Interviewer: The target is the transcriptional regulator MraZ from Eubacteriales: MNNGSSSDESLKAATGLNLQLNGAFWHSIDNKGRVIVPQFFRDQLQDGIIVSVNTAQDSIAIYPTEIWNERVEMLSQLVEKKRSLEPILSRFSMLSYPNCNFDQQGRVLIPALLRDMFLKDTSSVRVSGAFDHIRIVSEEKAREEDERFGSESINILDLISEIQSEE

The starting design is a 76-residue minibinder: MKKKMSDEEILEELAKISKTPLSYDYKEDSLMKLYIIFLESNPGKDTKRSRKIEKVIIELLGQFMPKEIYELFKKN

Here is the predicted structure of the unmutated complex.
Amino acid sequence: MNNGSSSDESLKAATGLNLQLNGAFWHSIDNKGRVIVPQFFRDQLQDGIIVSVNTAQDSIAIYPTEIWNERVEMLSQLVEKKRSLEPILSRFSMLSYPNCNFDQQGRVLIPALLRDMFLKDTSSVRVSGAFDHIRIVSEEKAREEDERFGSESINILDLISEIQSEE
Amino acid sequence: MKKKMSDEEILEELAKISKTPLSYDYKEDSLMKLYIIFLESNPGKDTKRSRKIEKVIIELLGQFMPKEIYELFKKN
């Protein structure tokens, strides 16, 4: 059952996969700092959005409000267990901009601070899905990520196997 | 994800995250949640094995984070 009574909450809470934020699209950023977001993404984001940063705080993220609330709760739990990480929660809060909306042309304003931090010297951005939120990265950042894909996972799997075998 | 996990369950989940061809951000989110579970599951437990597990989690997180953010995880 995905009945009408809880479809938004069920989709957001049960599976990020049902949000279907997948694919990558190249767009320009205009001189006012606005970026077009594809209709397919916008159709899934009708209950309000927050323009912010991803969990690692290395790129811009656009969250549905409920997903953003979950991220705040996650970071709060982390800080509760390891107080030296409080600056991560504080920075996440400072970099989050509620009350953002898509205009009639499907554009969202990327706040100036986030543009200064992440989109400096770029005229083109990659707008991509990350299942339950949207990523926006500069052309340079996209290239760097594509070049690094997968290389470090092999070493980690060896370390995991070593620990498992030490029983 | 469970609120508490055994060391073996944490290692199995960590391996699963490491193998997953999911988006970069999904791996970061999953690792952060797993680290919280690790901290919840090991309050006051300071064994050689638990220190190794924590080191692996933090090293994998470090692949995704700016240096200044990653350094906060290495403190303590």
């Amino acid at each position: 059952m995905n009945n009408g009574s809880s479809s938004d909450e069920s989709l957001k809470a049960a599976t990020g996969l049902n949000l279907q934020l997948n694919g990558a699209f190249w767009h320009s950023i205009d001189n006012k700092g606005r970026v077009i977001v594809p209709q397919f993404f916008r159709d899934q984001l009708q209950d309000g959005i927050i323009v912010s940063v991803n969990t690692a705080q290395d790129s811009i993220a656009i969250y549905p409000t409920e997903i953003w609330n979950e991220r705040v709760e996650m970071l709060s739990q982390l800080v509760e267990k390891k107080r030296s990480l409080e600056p991560i929660l504080s920075r996440f809060s400072m970099l989050s901009y509620p009350n953002c909306n898509f205009d009639q042309q499907g554009r969202v304003l990327i706040p100036a601070l986030l543009r200064d931090m992440f989109l400096k010297d770029t005229s083109s951005v990659r707008v991509s899905g990350a299942f339950d939120h949207i990523r926006i990265v500069s052309e340079e950042k996209a290239r760097e990520e594509d070049e690094r894909f997968g290389s470090e996972s092999i070493n980690i799997l060896d370390l995991i196997s070593e620990i498992q075998s030490e029983e | 994800m469970k609120k508490k996990m055994s060391d073996e369950e944490i290692l199995e989940e960590l391996a699963k995250i490491s193998k997953t061809p999911l988006s970069y951000d999904y791996k970061e989110d999953s690792l952060m949640k797993l680290y919280i579970i690790f901290l919840e599951s090991n309050p006051g437990k300071d064994t050689k094995r638990s220190r190794k597990i924590e080191k692996v989690i933090i090293e994998l997180l470090g692949q995704f984070m700016p240096k200044e953010i990653y350094e906060l995880f290495k403190k303590n």

Designer: All structures and binding outcomes here are computed predictions, untested by experiment.

Interviewer: What's the verdict on the binder edits L14→K + A15→M + K33→E + K75→L?

Designer: Unfavourable, with far weaker predicted binding. Binder L14 and A15 rest against target I160, and neither replacement holds that contact. Binder E33 only grazes target M74, where lysine packs. These nonpolar losses probably outweigh L75's new contact with target S84.

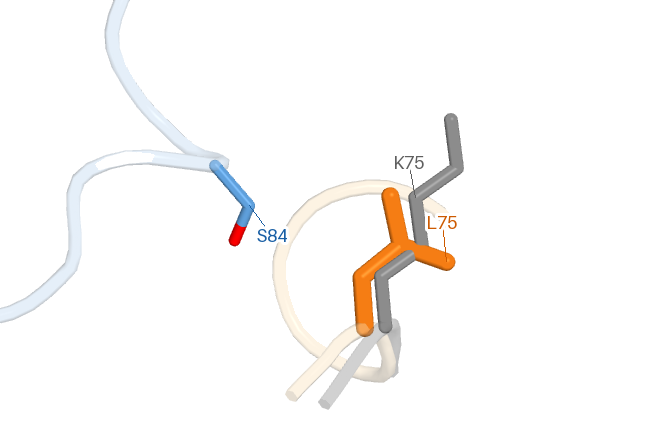
K75→L beside target S84, with the old side chain gray, the new one orange and the target blue. In every panel, a dashed line is a polar contact in that particular model; the description keeps to bonds found in a majority of the models.

Interviewer: How does E8→M + I36→P + R49→E + F64→L rank against the incumbent, still the starting design?

Designer: Below it, by prediction. Binder I36 touches target M74, Q77 and L78, whereas proline keeps only L78 and may distort helix 2. Position 49 trades a hydrogen bond to target I163's backbone for possible repulsion from E166.

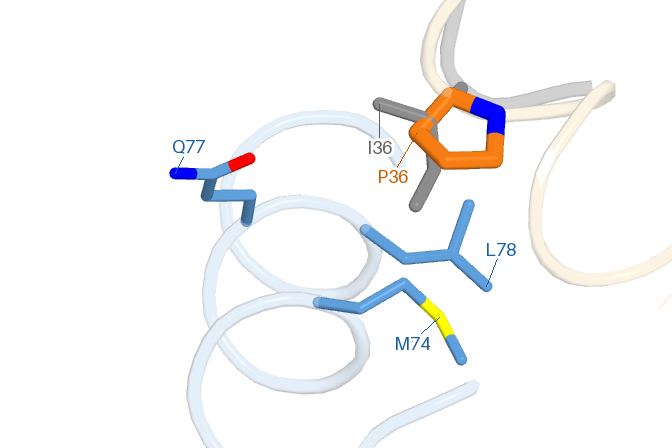
I36→P with target M74, Q77 and L78.

Interviewer: Should I expect Y24→R + I69→L to boost binding?

Designer: Yes, a boost is predicted, and this candidate becomes the incumbent. Binder R24 keeps tyrosine's packing against target E145 and adds salt bridges to D58 and E145. Position 69 swaps target I88 for Q57 while retaining R91. Either edit could be responsible.

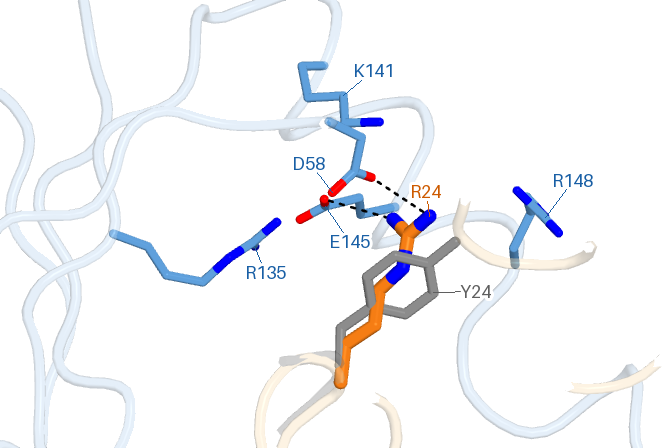
Y24→R among target D58, R135, K141, E145 and R148.

Interviewer: Does binding get worse or better with D25→S + D29→E + M65→K + E68→Q?

Designer: Far worse, the prediction says. Serine at binder 25 keeps a hydrogen bond to target H133 but loses the one to N54 and the salt bridge to R135. Binder E29 still pairs with target R71 but drops its bond to T55. The short aspartates seem well fitted to this polar patch, though neither edit is tried alone.

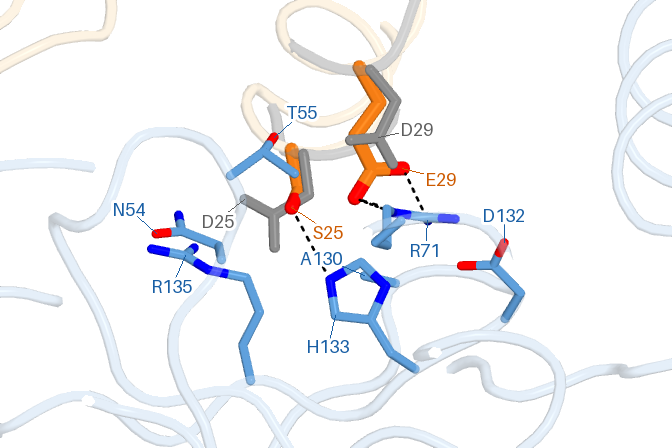
D25→S + D29→E with target N54, T55, R71, H133 and R135.

Interviewer: Would you expect E8→H + L14→V + M32→N + L72→Q to help the binder engage?

Designer: No, I expect it to hinder engagement. Binder position 32 loses target T55 while keeping M74 and L78, and position 72 loses target P87 while keeping I88. Polar amides probably suit these largely greasy surfaces less than methionine and leucine do.

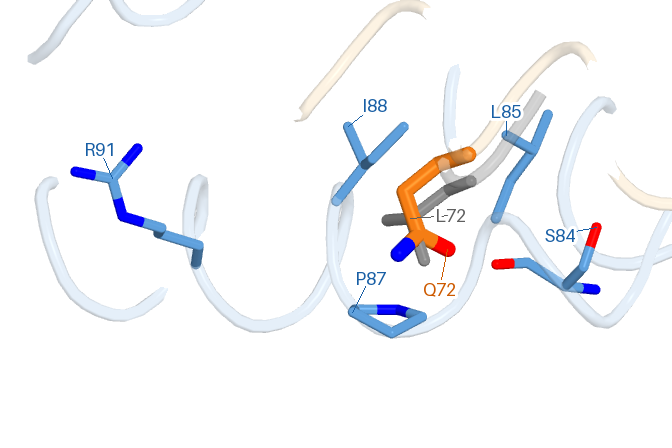
L72→Q near target P87 and I88.

Interviewer: Is the R24→E + K52→H candidate a weaker or stronger partner?

Designer: Apparently neither, as modelled. Binder position 24 gives up salt bridges to target D58 and E145 but finds R148, so this mixed-charge patch seems to accept either sign. Binder H52 replaces a salt bridge to target E166 with a hydrogen bond. The incumbent stays.

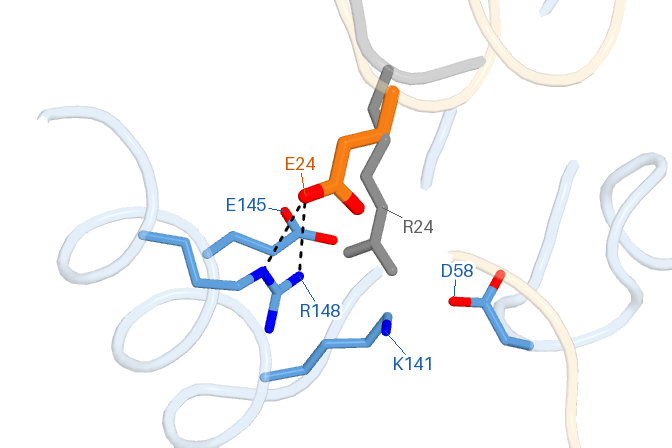
R24→E among target D58, K141, E145 and R148.

Interviewer: What's the verdict on E12→D + Y26→Q + E28→R + K33→R?

Designer: Favourable: predicted binding improves, and all four edits carry forward. Binder D12 gains a hydrogen bond to target Q164, while binder Q26 only brushes target F131. Binder R28 removes a negative charge near target D58 and bonds to T55. Binder R33 keeps target M74 and adds a salt bridge to E70. Better charge matching may help, but the pose also shifts, so no single edit earns the credit.

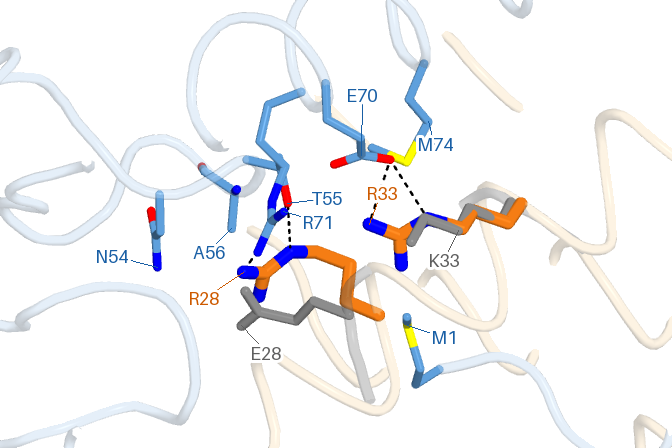
E28→R + K33→R with target T55, A56, E70, R71 and M74.

Interviewer: Where does D25→Y + M32→E + I36→M + R49→Y rank against this incumbent?

Designer: Far below it in predicted binding. The binder cannot be placed reliably, so its new contacts are unknown. Plausibly, tyrosine at 25 sacrifices the salt bridge to target R135, and glutamate at 32 brings charge against target M74 and L78.

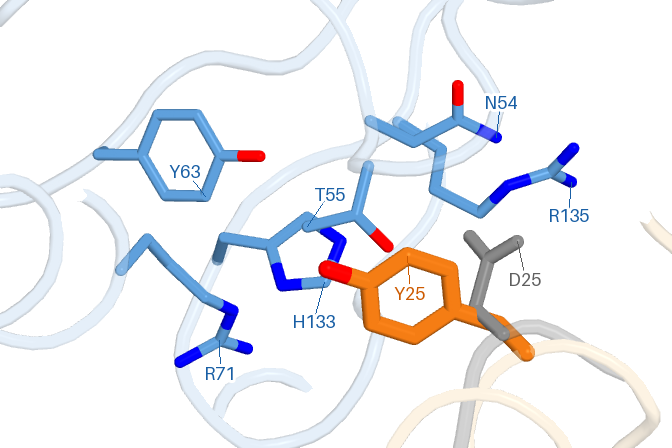
D25→Y laid onto the earlier design's pose, near target N54, H133 and R135.

Interviewer: Should I expect a boost from E8→I + P66→R?

Designer: No, expect a steep decline. Binder P66 sits against target A56 and D58. Arginine instead bonds to target Q57's backbone and approaches the positive R91. Repulsion or a looser binder loop could explain the drop. Binder I8 makes no lasting contact.

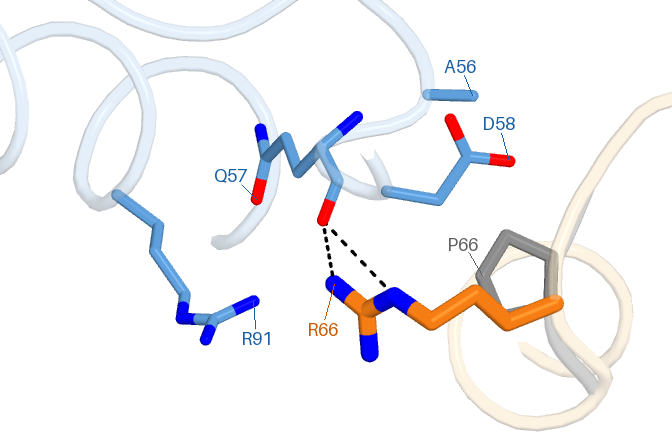
P66→R with target A56, Q57, D58 and R91.

Interviewer: Is binding worse or better with K52→M + K75→H?

Designer: Most likely neither, by prediction, so the incumbent remains. Binder M52 loses the salt bridge to target E166 but lies along E162, I163 and E166. Binder H75 loses packing with target S84 yet keeps its backbone hydrogen bond to target K82, which needs no particular side chain.

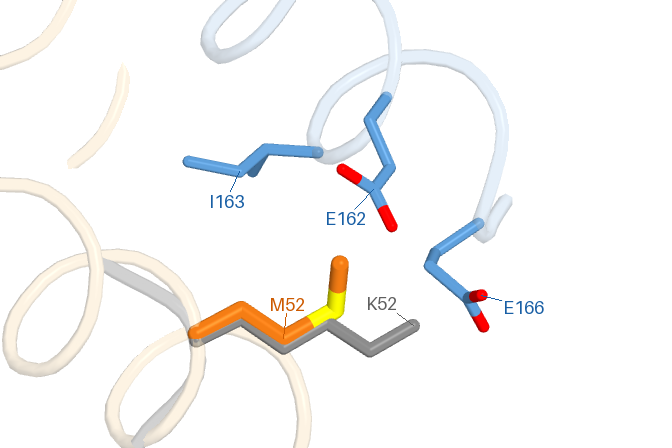
K52→M with target E162, I163 and E166.

Interviewer: Would L11→D + E13→F + R33→Y + N76→D help engagement?

Designer: No, it is predicted to hinder it. Binder L11 nestles against target I160, I163 and Q164, and aspartate holds none of them, as one might expect of a charge facing isoleucines. Binder Y33 also loses the salt bridge to target E70 and most contact with M74. Both losses may contribute.

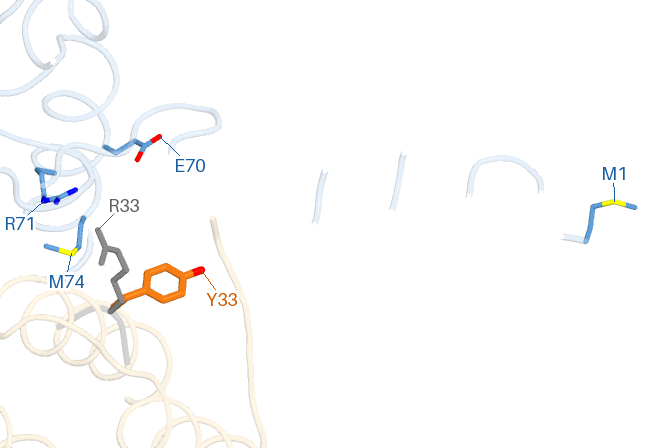
R33→Y near target E70, R71 and M74.

Interviewer: Does L11→M + K52→A make a weaker or stronger partner?

Designer: Neither, according to the prediction, and it isn't kept. Binder M11 loses target I160 but retains I163 and Q164, suggesting another hydrophobic residue can serve. Binder A52 gives up target I163 and the E166 salt bridge, so those contacts look dispensable for this position.

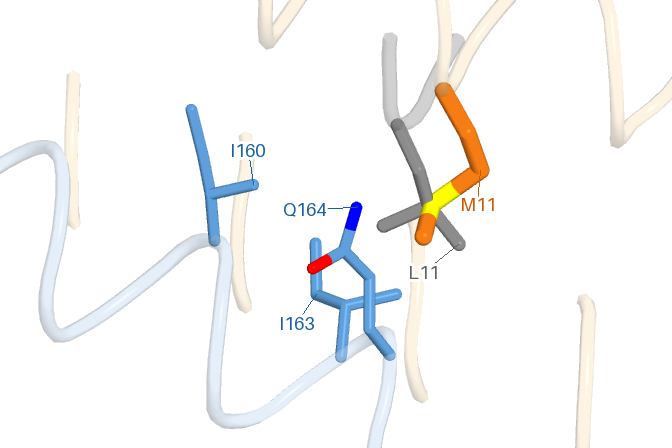
L11→M with target I160, I163 and Q164.

Interviewer: What's the verdict on R28→Y + E40→W?

Designer: Neutral. Predicted binding is about the same, and the incumbent stands. Binder Y28 still touches target T55 and A56, without arginine's hydrogen bond. Binder W40 exchanges a salt bridge to target K81 for a bond to Q77's backbone and added packing against E80, perhaps an even trade.

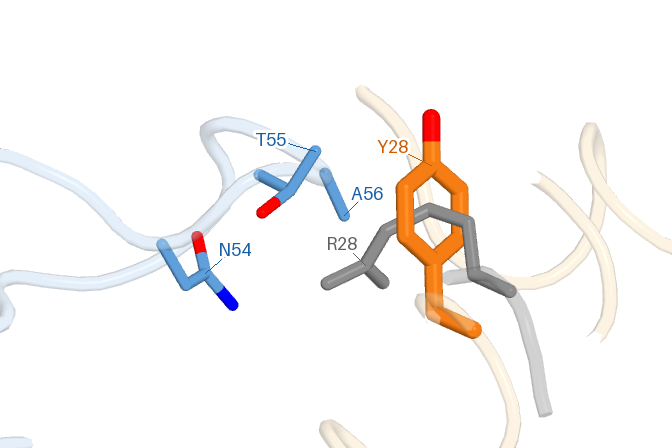
R28→Y with target N54, T55 and A56.

Interviewer: How should R28→A + Q63→L be ranked?

Designer: Level with the incumbent in predicted binding, so it isn't adopted. Binder A28 hardly reaches target T55 and A56, while binder L63 gains contact with target E152. Either arginine contributes little there or the new contacts compensate.

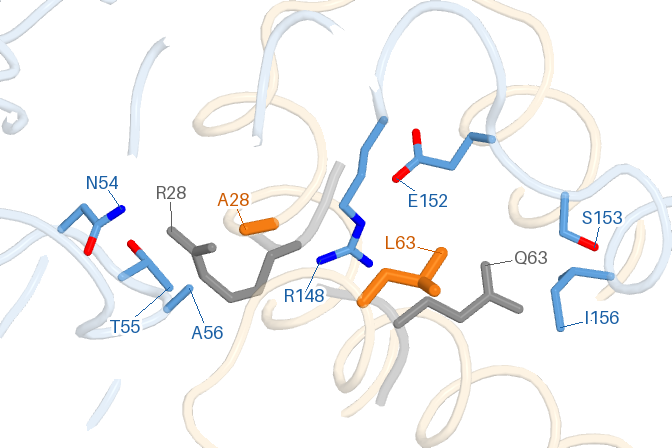
R28→A + Q63→L with target T55, A56, E152, S153 and I156.

Interviewer: Should I expect L14→V + R28→V to boost binding?

Designer: No, expect no real change. Binder V14 preserves the contact with target I160, and binder V28 meets target T55 and A56 without the hydrogen bond. Smaller nonpolar side chains seem adequate at both sites.

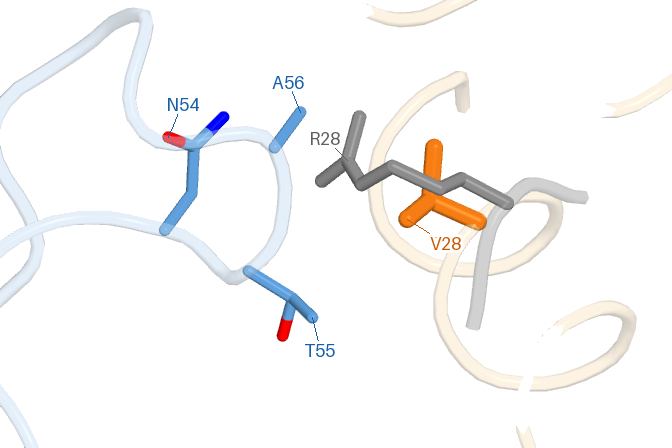
R28→V with target N54, T55 and A56.

Interviewer: Which design comes out best?

Designer: The incumbent carrying E12→D + Y24→R + Y26→Q + E28→R + K33→R + I69→L. It is predicted to bind far better than the start, with a confidently modelled interface. Its sequence is: MKKKMSDEEILDELAKISKTPLSRDQKRDSLMRLYIIFLESNPGKDTKRSRKIEKVIIELLGQFMPKELYELFKKN

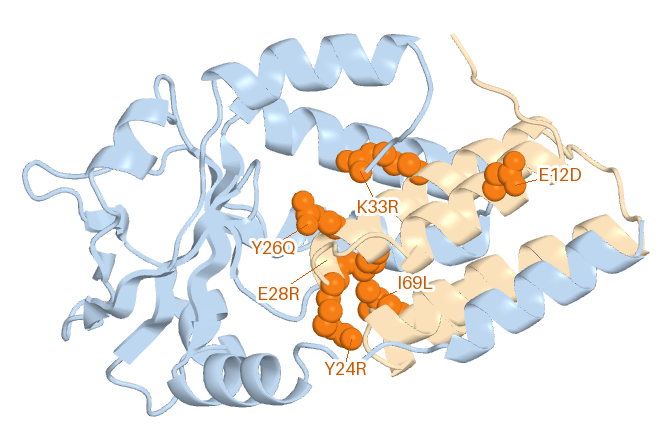
The final complex, with the target pale blue, the binder pale orange and side chains that differ from the start as orange spheres.

Interviewer: What does this target want from a binder?

Designer: The predictions favour hydrophobic cover on three target patches. Binder L11, L14, I53, V56 and L60 cover the stretch from target I156 to I163. Binder M32, Y35 and I36 gather around target M74 and L78. Binder L69, L72 and F73 surround target I88.

They also favour short acids at binder 25 and 29, which hydrogen-bond to target N54 and T55 and pair with R135 and R71. Arginine at binder 33 reaches target E70, and proline at binder 66 fits against target A56 and D58. Binder positions 24 and 52 look permissive, and position 28 accepts arginine, tyrosine, alanine or valine.

Because the edits come in groups, these preferences are inferences. The predictions argue against charges at binder 11, 14 and 32, polar amides at 32 and 72, proline at 36, arginine at 66, and replacing the aspartates at 25 and 29.